User: Which surface of the target does the binder cover?

Advisor: The target is ribosome hibernation promoting factor from Pseudomonadota. The modelled site spans helical faces rich in lysine and arginine, along with a neighboring strand and loops.

User: Here is the target: MQILVTGKHFDVTQATHQHITEKLKRLGRYMDDSASAHVVLQLEKARCLAEGTITAKGTRLHASAETKDMYSAIDSMAIKIERQVLKHKNKISSHHRDEDALKIKEET

And the starting 70-residue minibinder: PSIDELLEEFDEDERAVARRDLERLFDYYRRHGLEGLIRYMAREPEDIDDEVYVFAYGAAADAAEELEAQ

The predicted pose of the binder on its target:
């Protein structure tokens, strides 16, 4: 998975980049190696915003979180994307869910 | 949200495991607060089912955002 991190009005440290990479590694269990991520970090006074967009084969996922701590914002953003991934994967990859989705498509 | 309401998202086979793990996490939250729970879950505990982990951590993240909105 290729990960691009952009810091608005500040330089992203290697420690922060590595933290983002470690949290997004969990997505590798559910997504192709060809998936890419773009994370935008923003600091405004006492608030930290993390926005992430994951682009994979036929799928685009987006989440954001705003907290007092940059690492907490990153963690929250990552888990929100992971919830979306699990919902998407459950609709496509489950054998009974695949049957339901297939029946909807095949009945037309 | 109650434990019972969260369990409705799970298949019958998975509900016993989900309830057990949710009860552990609620007990942890009660003992250590929201910050403690988030810190614990950020370390990716191995004893928690993956689906329970994702839903519980997402709920904790939502609660933290509400707290900061005050």
């Amino acid at each position: 998975m290729q990960i691009l991190v952009t810091g608005k009005h500040f330089d992203v440290t290697q420690a922060t980049h590595q933290h983002i990479t470690e949290k997004l590694k969990r997505l590798g269990r559910y997504m192709d190696d060809s998936a890419s991520a773009h994370v935008v970090l923003q600091l405004e006074k006492a608030r930290c915003l993390a926005e992430g967009t994951i682009t994979a084969k036929g799928t685009r996922l987006h989440a954001s979180a705003e907290t007092k701590d940059m690492y907490s914002a990153i963690d929250s953003m990552a888990i929100k994307i992971e919830r979306q991934v699990l919902k998407h994967k459950n609709k496509i990859s489950s054998h009974h869910r695949d049957e339901d989705a297939l029946k909807i498509k095949e009945e037309t | 949200p109650s434990i019972d309401e969260l369990l409705e998202e799970f298949d019958e086979d998975e509900r016993a495991v989900a309830r057990r793990d949710l009860e552990r996490l609620f007990d942890y939250y009660r003992r250590h607060g929201l910050e403690g729970l988030i810190r614990y879950m950020a370390r990716e505990p191995e004893d928690i089912d993956d689906e329970v982990y994702v839903f519980a951590y997402g709920a904790a993240a939502d609660a933290a955002e509400e707290l900061e909105a005050q």

How should I read the results?

Advisor: Every structure and binding outcome here is a computer prediction, not a measurement. Each step makes replacements in the binder and is compared with the current lead, initially the starting design.

User: What does the loop replacement I48N do?

Advisor: The starting design has no reliable docked position, so I48 has no known partners. The change is computed to be unfavorable. The variant cannot be placed either, leaving no contacts to explain why.

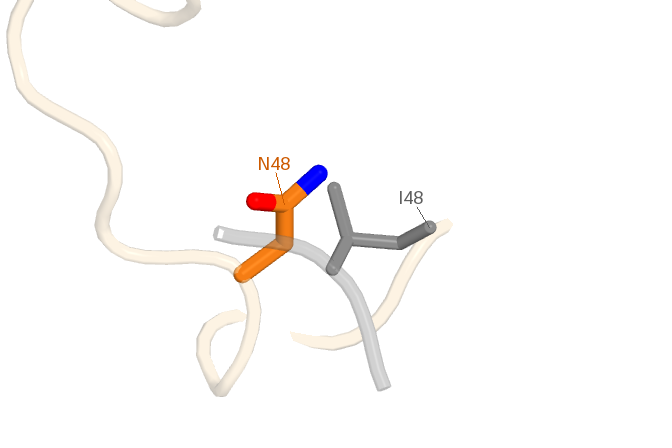
I48N, with no target residue near enough to draw; close-ups show old side chains gray, new ones orange and target residues blue. Throughout, dashed lines are the polar contacts of just the one model drawn; the discussion ignores those that don't recur across predictions.

User: And D47R, in helix 3?

Advisor: D47 likewise has no assignable partners. Reversing its charge is computed to be unfavorable, and docking stays uncertain.

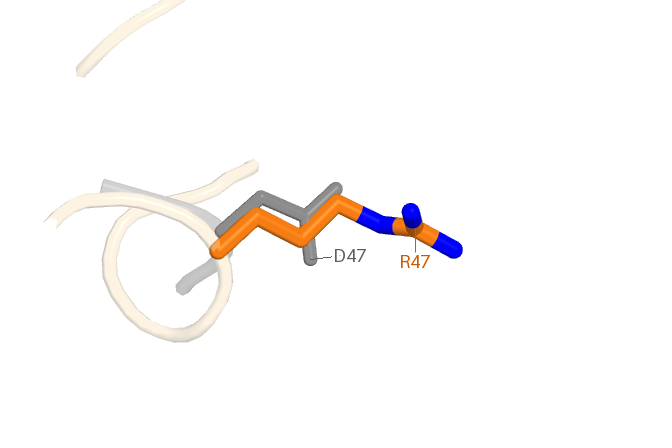
D47R, with no target residue within drawing range.

User: What about P45L, D47R and D50E together?

Advisor: P45 in helix 3, D47 and loop residue D50 all lack defined contacts. The combination is computed to be strongly favorable and becomes the current lead. The binder now docks, with L45 resting against target I79 and hydrogen bonding through its backbone to target R26. R47 and E50 find no lasting partners. Leucine plausibly supplies a hydrophobic anchor and suits a helix better than proline, though its contribution is not isolated.

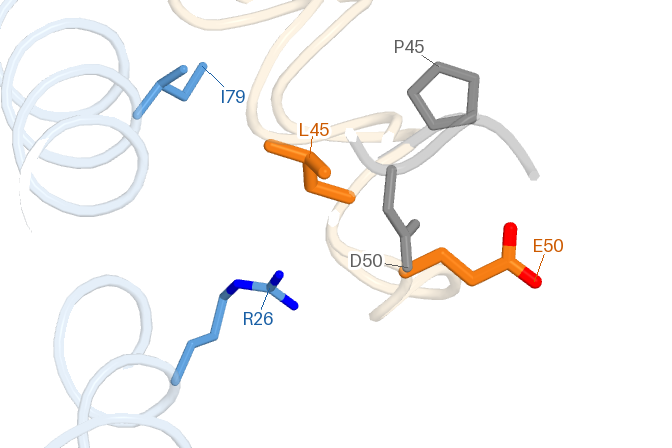
P45L and D50E, with target R26 and I79.

User: How do E35D, E46D and A59F fare?

Advisor: E35 lies against target T67, K68 and S72, hydrogen bonding to the K68 backbone. E46 forms a salt bridge with target K23, and A59 grazes target R83. This step is computed to be very unfavorable, and reliable docking disappears. The shorter acids may fall short of their partners, or phenylalanine may crowd the interface.

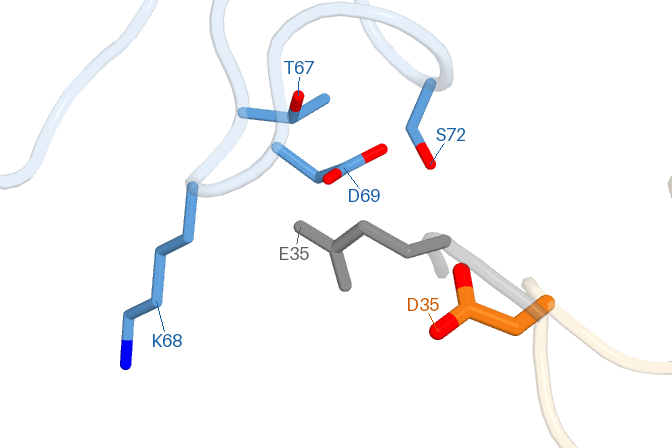
E35D, with target T67, K68, D69 and S72.

User: What about D49A alone?

Advisor: D49, in the loop before helix 4, forms a salt bridge with target R29. Alanine is computed to be sharply unfavorable, leaving the binder without a settled position. That charge pair probably secures the loop.

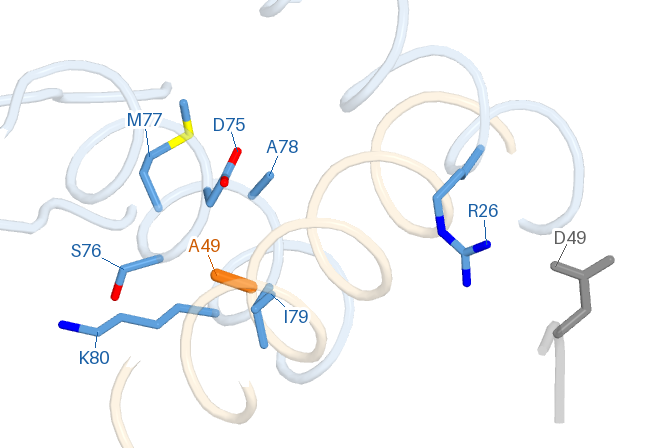
D49A overlaid on the earlier pose, with target R26, D75, S76 and I79 among the residues drawn.

User: And I38V with E51R?

Advisor: I38 sits against target S72, D75 and S76. E51, in helix 4, touches target L86 and pairs with target K89. The step is computed to be heavily unfavorable, with no dependable complex. Valine may leave a gap, while arginine would face a like charge.

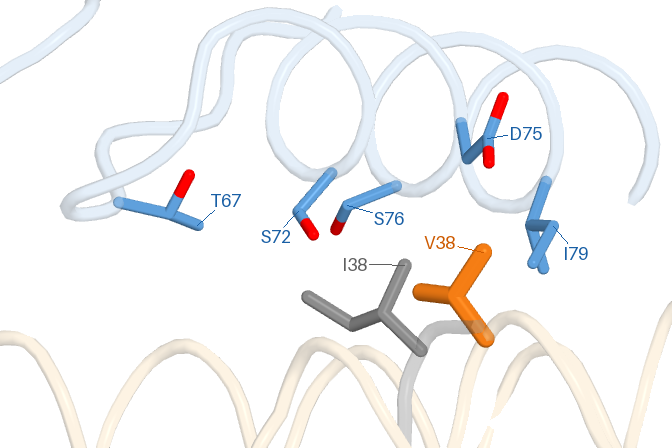
I38V overlaid on the earlier pose, with target T67, S72, D75, S76 and I79.

User: What happens with E9R, E35P and E51I?

Advisor: E9, in helix 1, forms salt bridges with target R83 and K87. E35 holds the target around K68, and E51 pairs with target K89. Replacing them is computed to be very unfavorable, and docking is lost. Removing acids beside a basic surface is a likely cause, and proline could also disturb helix 3.

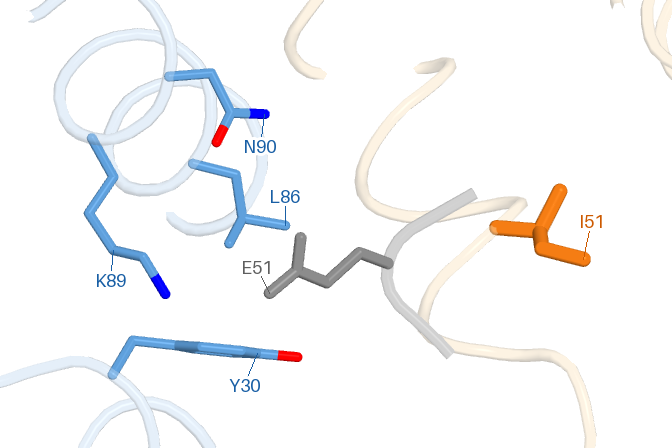
E51I overlaid on the earlier pose, with target Y30, L86, K89 and N90.

User: How about E9I, A42G and E65M?

Advisor: E9 bridges target R83 and K87, and A42 touches target D75. Binder E65 meets target A65, hydrogen bonds to target S76 and pairs with target K80. The trio is computed to be strongly unfavorable, with no trustworthy placement. Nonpolar side chains cannot keep those salt bridges, and glycine may loosen the helix.

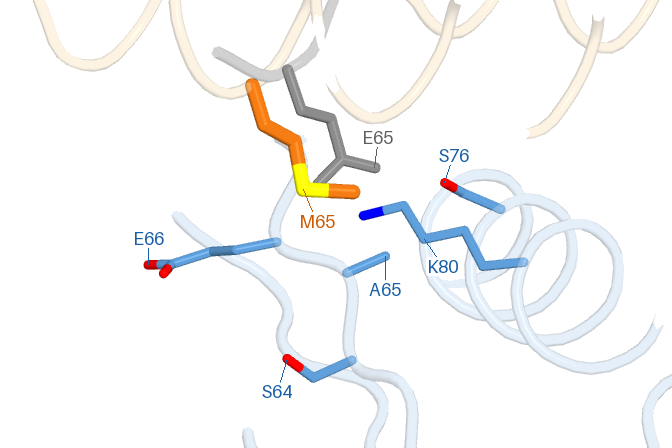
E65M overlaid on the earlier pose, with target S64, A65, E66, S76 and K80.

User: And E51T with E65L?

Advisor: These glutamates pair with target K89 and K80, respectively. A large unfavorable shift is computed, and the pose becomes uncertain. Helix 4 may need charged anchors near its ends, though either loss could be responsible.

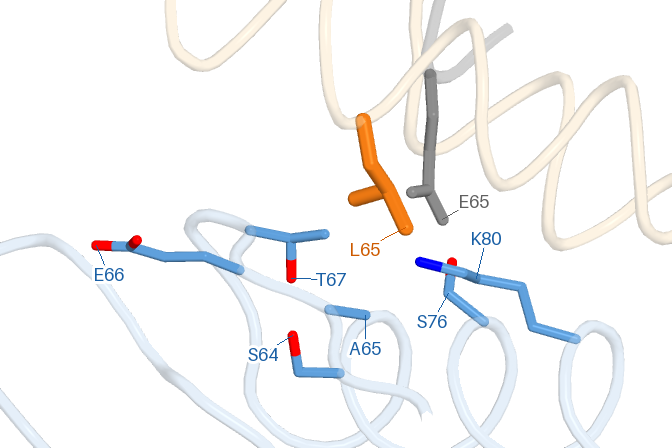
E65L, with target S64, A65, E66, T67, S76 and K80.

User: What of A42N, L45E and F55L?

Advisor: A42 touches target D75, L45 covers target I79, and F55 lies along target R83, L86 and K87. Together the replacements are computed to be highly unfavorable, and no clear pose survives. A charge against I79 is one plausible cost, and asparagine may not fit where alanine does.

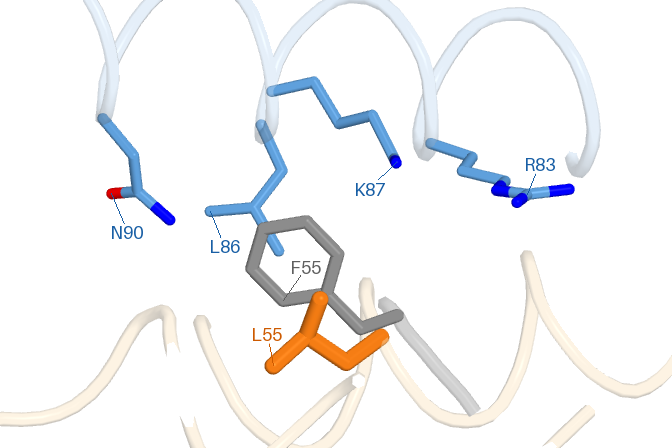
F55L, with target R83, L86, K87 and N90.

User: What does D62Y do?

Advisor: D62, in helix 4, nestles against target K80 and forms salt bridges with it and target R83. Tyrosine is computed to be severely unfavorable, and the binder no longer docks reliably. A bulky neutral ring probably cannot replace a compact acid between positive charges.

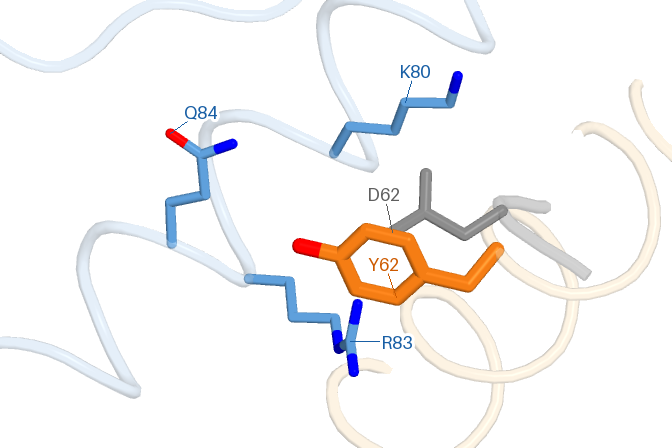
D62Y overlaid on the earlier pose, with target K80, R83 and Q84.

User: And I38A, D49N and F55T?

Advisor: I38 contacts target S72, D75 and S76, D49 pairs with target R29, and F55 covers the target around L86. This set is computed to be very unfavorable, with no stable placement. Smaller side chains likely give up buried surface, and asparagine, like alanine before it, removes the charge at 49.

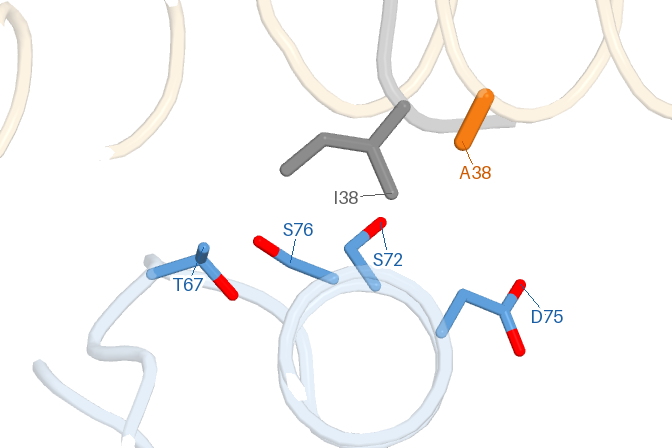
I38A overlaid on the earlier pose, with target T67, S72, D75 and S76.

User: How do L45Q, F55W and A59W turn out?

Advisor: L45 meets target I79 and R26, F55 meets target R83, L86 and K87, and A59 brushes target R83. They are computed to be strongly unfavorable, and the pose is lost. Glutamine may suit I79 poorly, and the tryptophans may be too bulky.

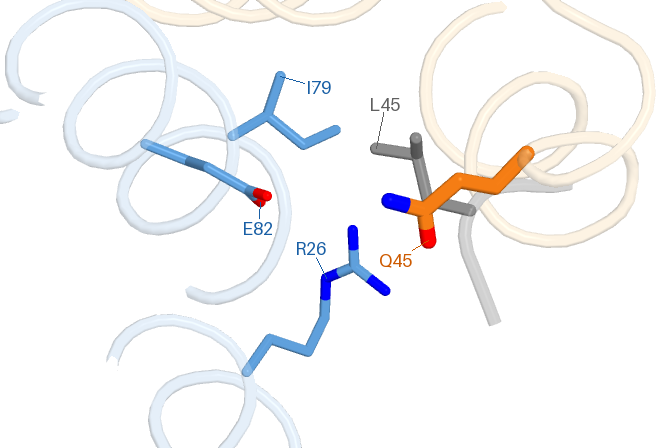
L45Q overlaid on the earlier pose, with target R26, I79 and E82.

User: What about E9D, I48V and E50P?

Advisor: E9 reaches target R83 and K87, I48 skims target R26, and E50 has no regular partner. The step is computed to be unfavorable, though the binder still docks. D9 keeps only R83, V48 makes no lasting contact, and P50 lightly brushes target R26, R29, Y30, E82 and L86. Aspartate's shorter reach may contribute, as may a stiffer loop.

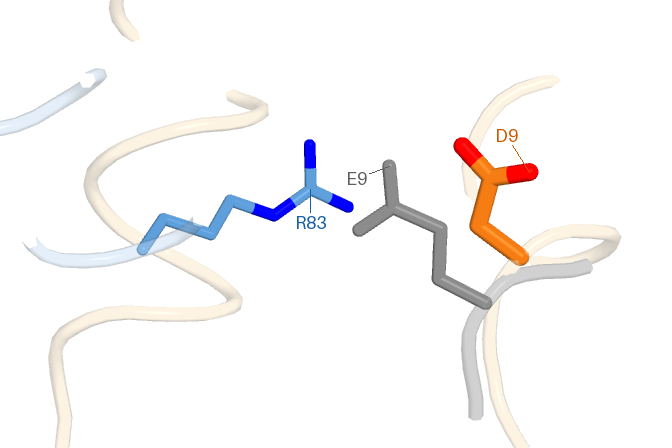
E9D, with target R83.

User: And F55M with E68D?

Advisor: F55 rests on target R83, L86 and K87, while binder E68 has no persistent contact. This pair is computed to be favorable and joins the current lead. M55 retains R83 and K87, and D68 gains a salt bridge with target R47. Binder E65 now touches target E66 but loses its hydrogen bond to target S76. The new charge pair or methionine's flexibility could explain the gain.

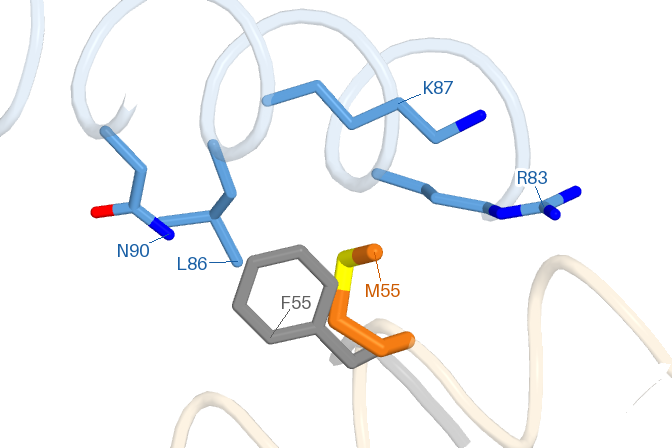
F55M, with target R83, L86, K87 and N90.

User: What does D49A do in this background?

Advisor: D49 still pairs with target R29. Alanine is again computed to be sharply unfavorable, and docking fails, reinforcing the case for an acid here.

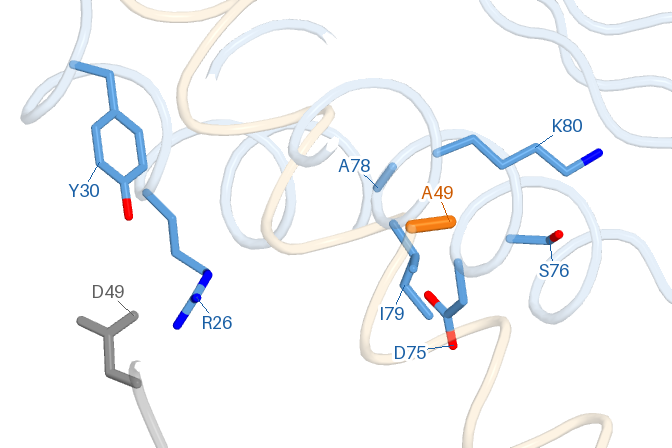
D49A overlaid on the earlier pose, with target R26, Y30, D75 and I79 among the residues drawn.

User: And I48N in this background?

Advisor: I48 now has no consistent target contact. This time asparagine is computed to be favorable, and it is carried forward. N48 also stays clear of the target, but M55 gains contact with target L86. The effect seems indirect, perhaps through loop shape, and apparently depends on the surrounding sequence, since the undocked start did not benefit.

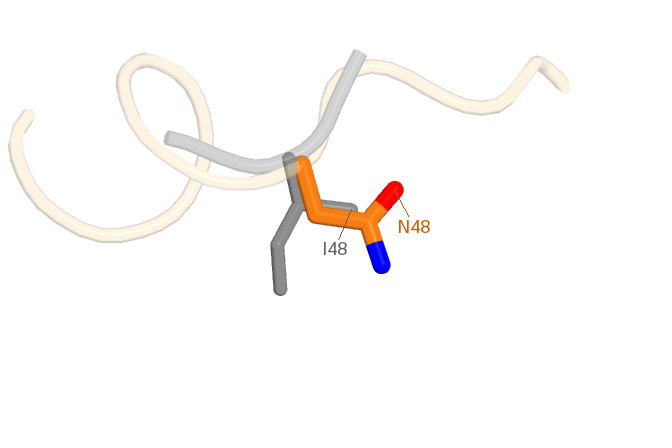
I48N, with no target residue near enough to show.

User: What about G36R with M55F?

Advisor: G36, in helix 3, has no target partner, while M55 contacts target R83, L86 and K87. The pair is computed to be unfavorable and is not kept. R36 finds no partner, and F55 touches L86, K87 and N90 but not R83. Binder E65 regains its bond to target S76, while binder M41 leaves target I79. Shifted packing or the added positive charge may be responsible.

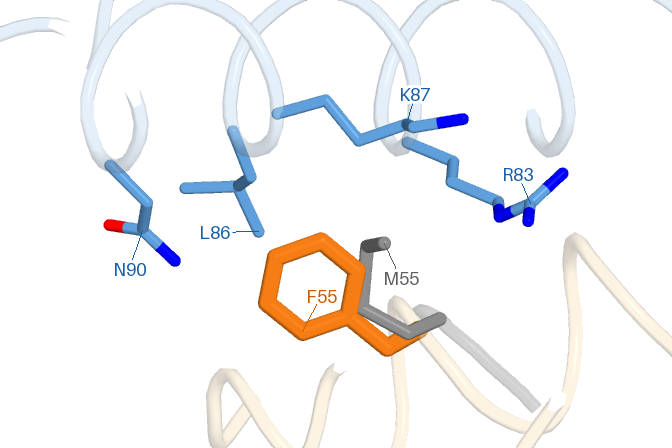
M55F, with target R83, L86, K87 and N90.

User: And Y40L?

Advisor: Y40, in helix 3, makes no sustained target contact. Leucine is computed to be favorable and enters the current lead. It makes none either, so the contacts do not explain the gain.

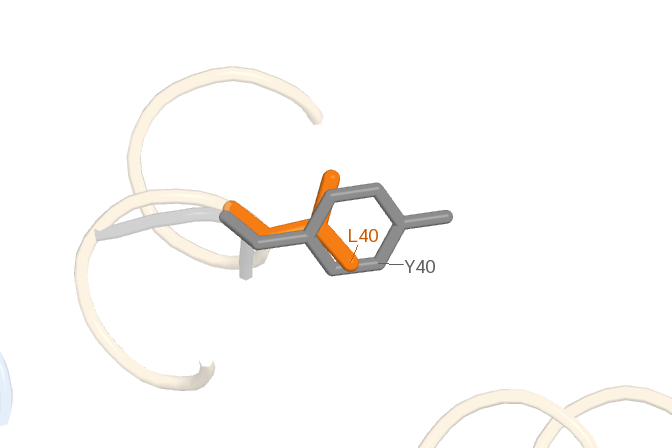
Y40L, with no target residue close enough to draw.

User: Which design comes out best overall?

Advisor: The one carrying Y40L, P45L, D47R, I48N, D50E, F55M and E68D. It docks confidently, and its predicted binding is far better than the start's.

Its sequence is: PSIDELLEEFDEDERAVARRDLERLFDYYRRHGLEGLIRLMARELERNDEEVYVMAYGAAADAAEELDAQ

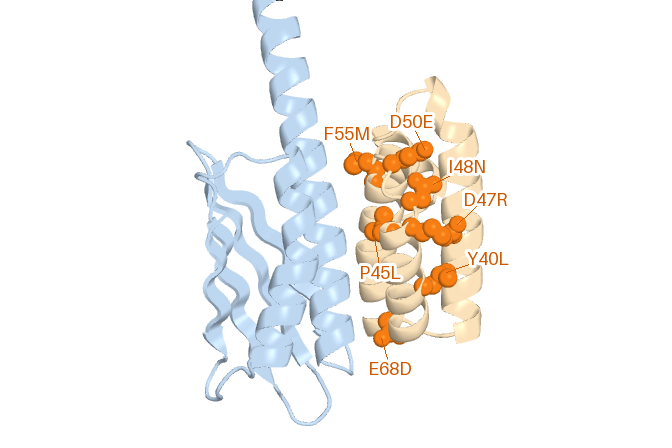
The final complex, with the target pale blue, the binder pale orange and side chains that differ from the start as orange spheres.

User: So what does this target want from a binder?

Advisor: The predictions favor a nonpolar center ringed by acids. On binder helix 3, M41 and L45 cover target I79, I38 and the small A42 fit near target D75, and L34 and E35 meet target T67. On helix 4, V54 and M55 cover target L86, and A61 lies against target K80.

Among the acids, the clearest cases, each tested alone, are binder D49, finally paired with target R26 and R29, and D62, paired with target K80 and R83. Binder glutamates add further salt bridges: E9 with target R83 and K87, E46 with K23, E51 with K89, and E65 with K80. Away from direct contact, the predictions favor leucine at 40 and, once the binder docks, asparagine at 48.

They disfavor neutralizing D49 or D62. On the weaker evidence of combined replacements, they also disfavor removing or shortening the interface glutamates, shrinking I38, making 45 polar, or placing a large ring at 59.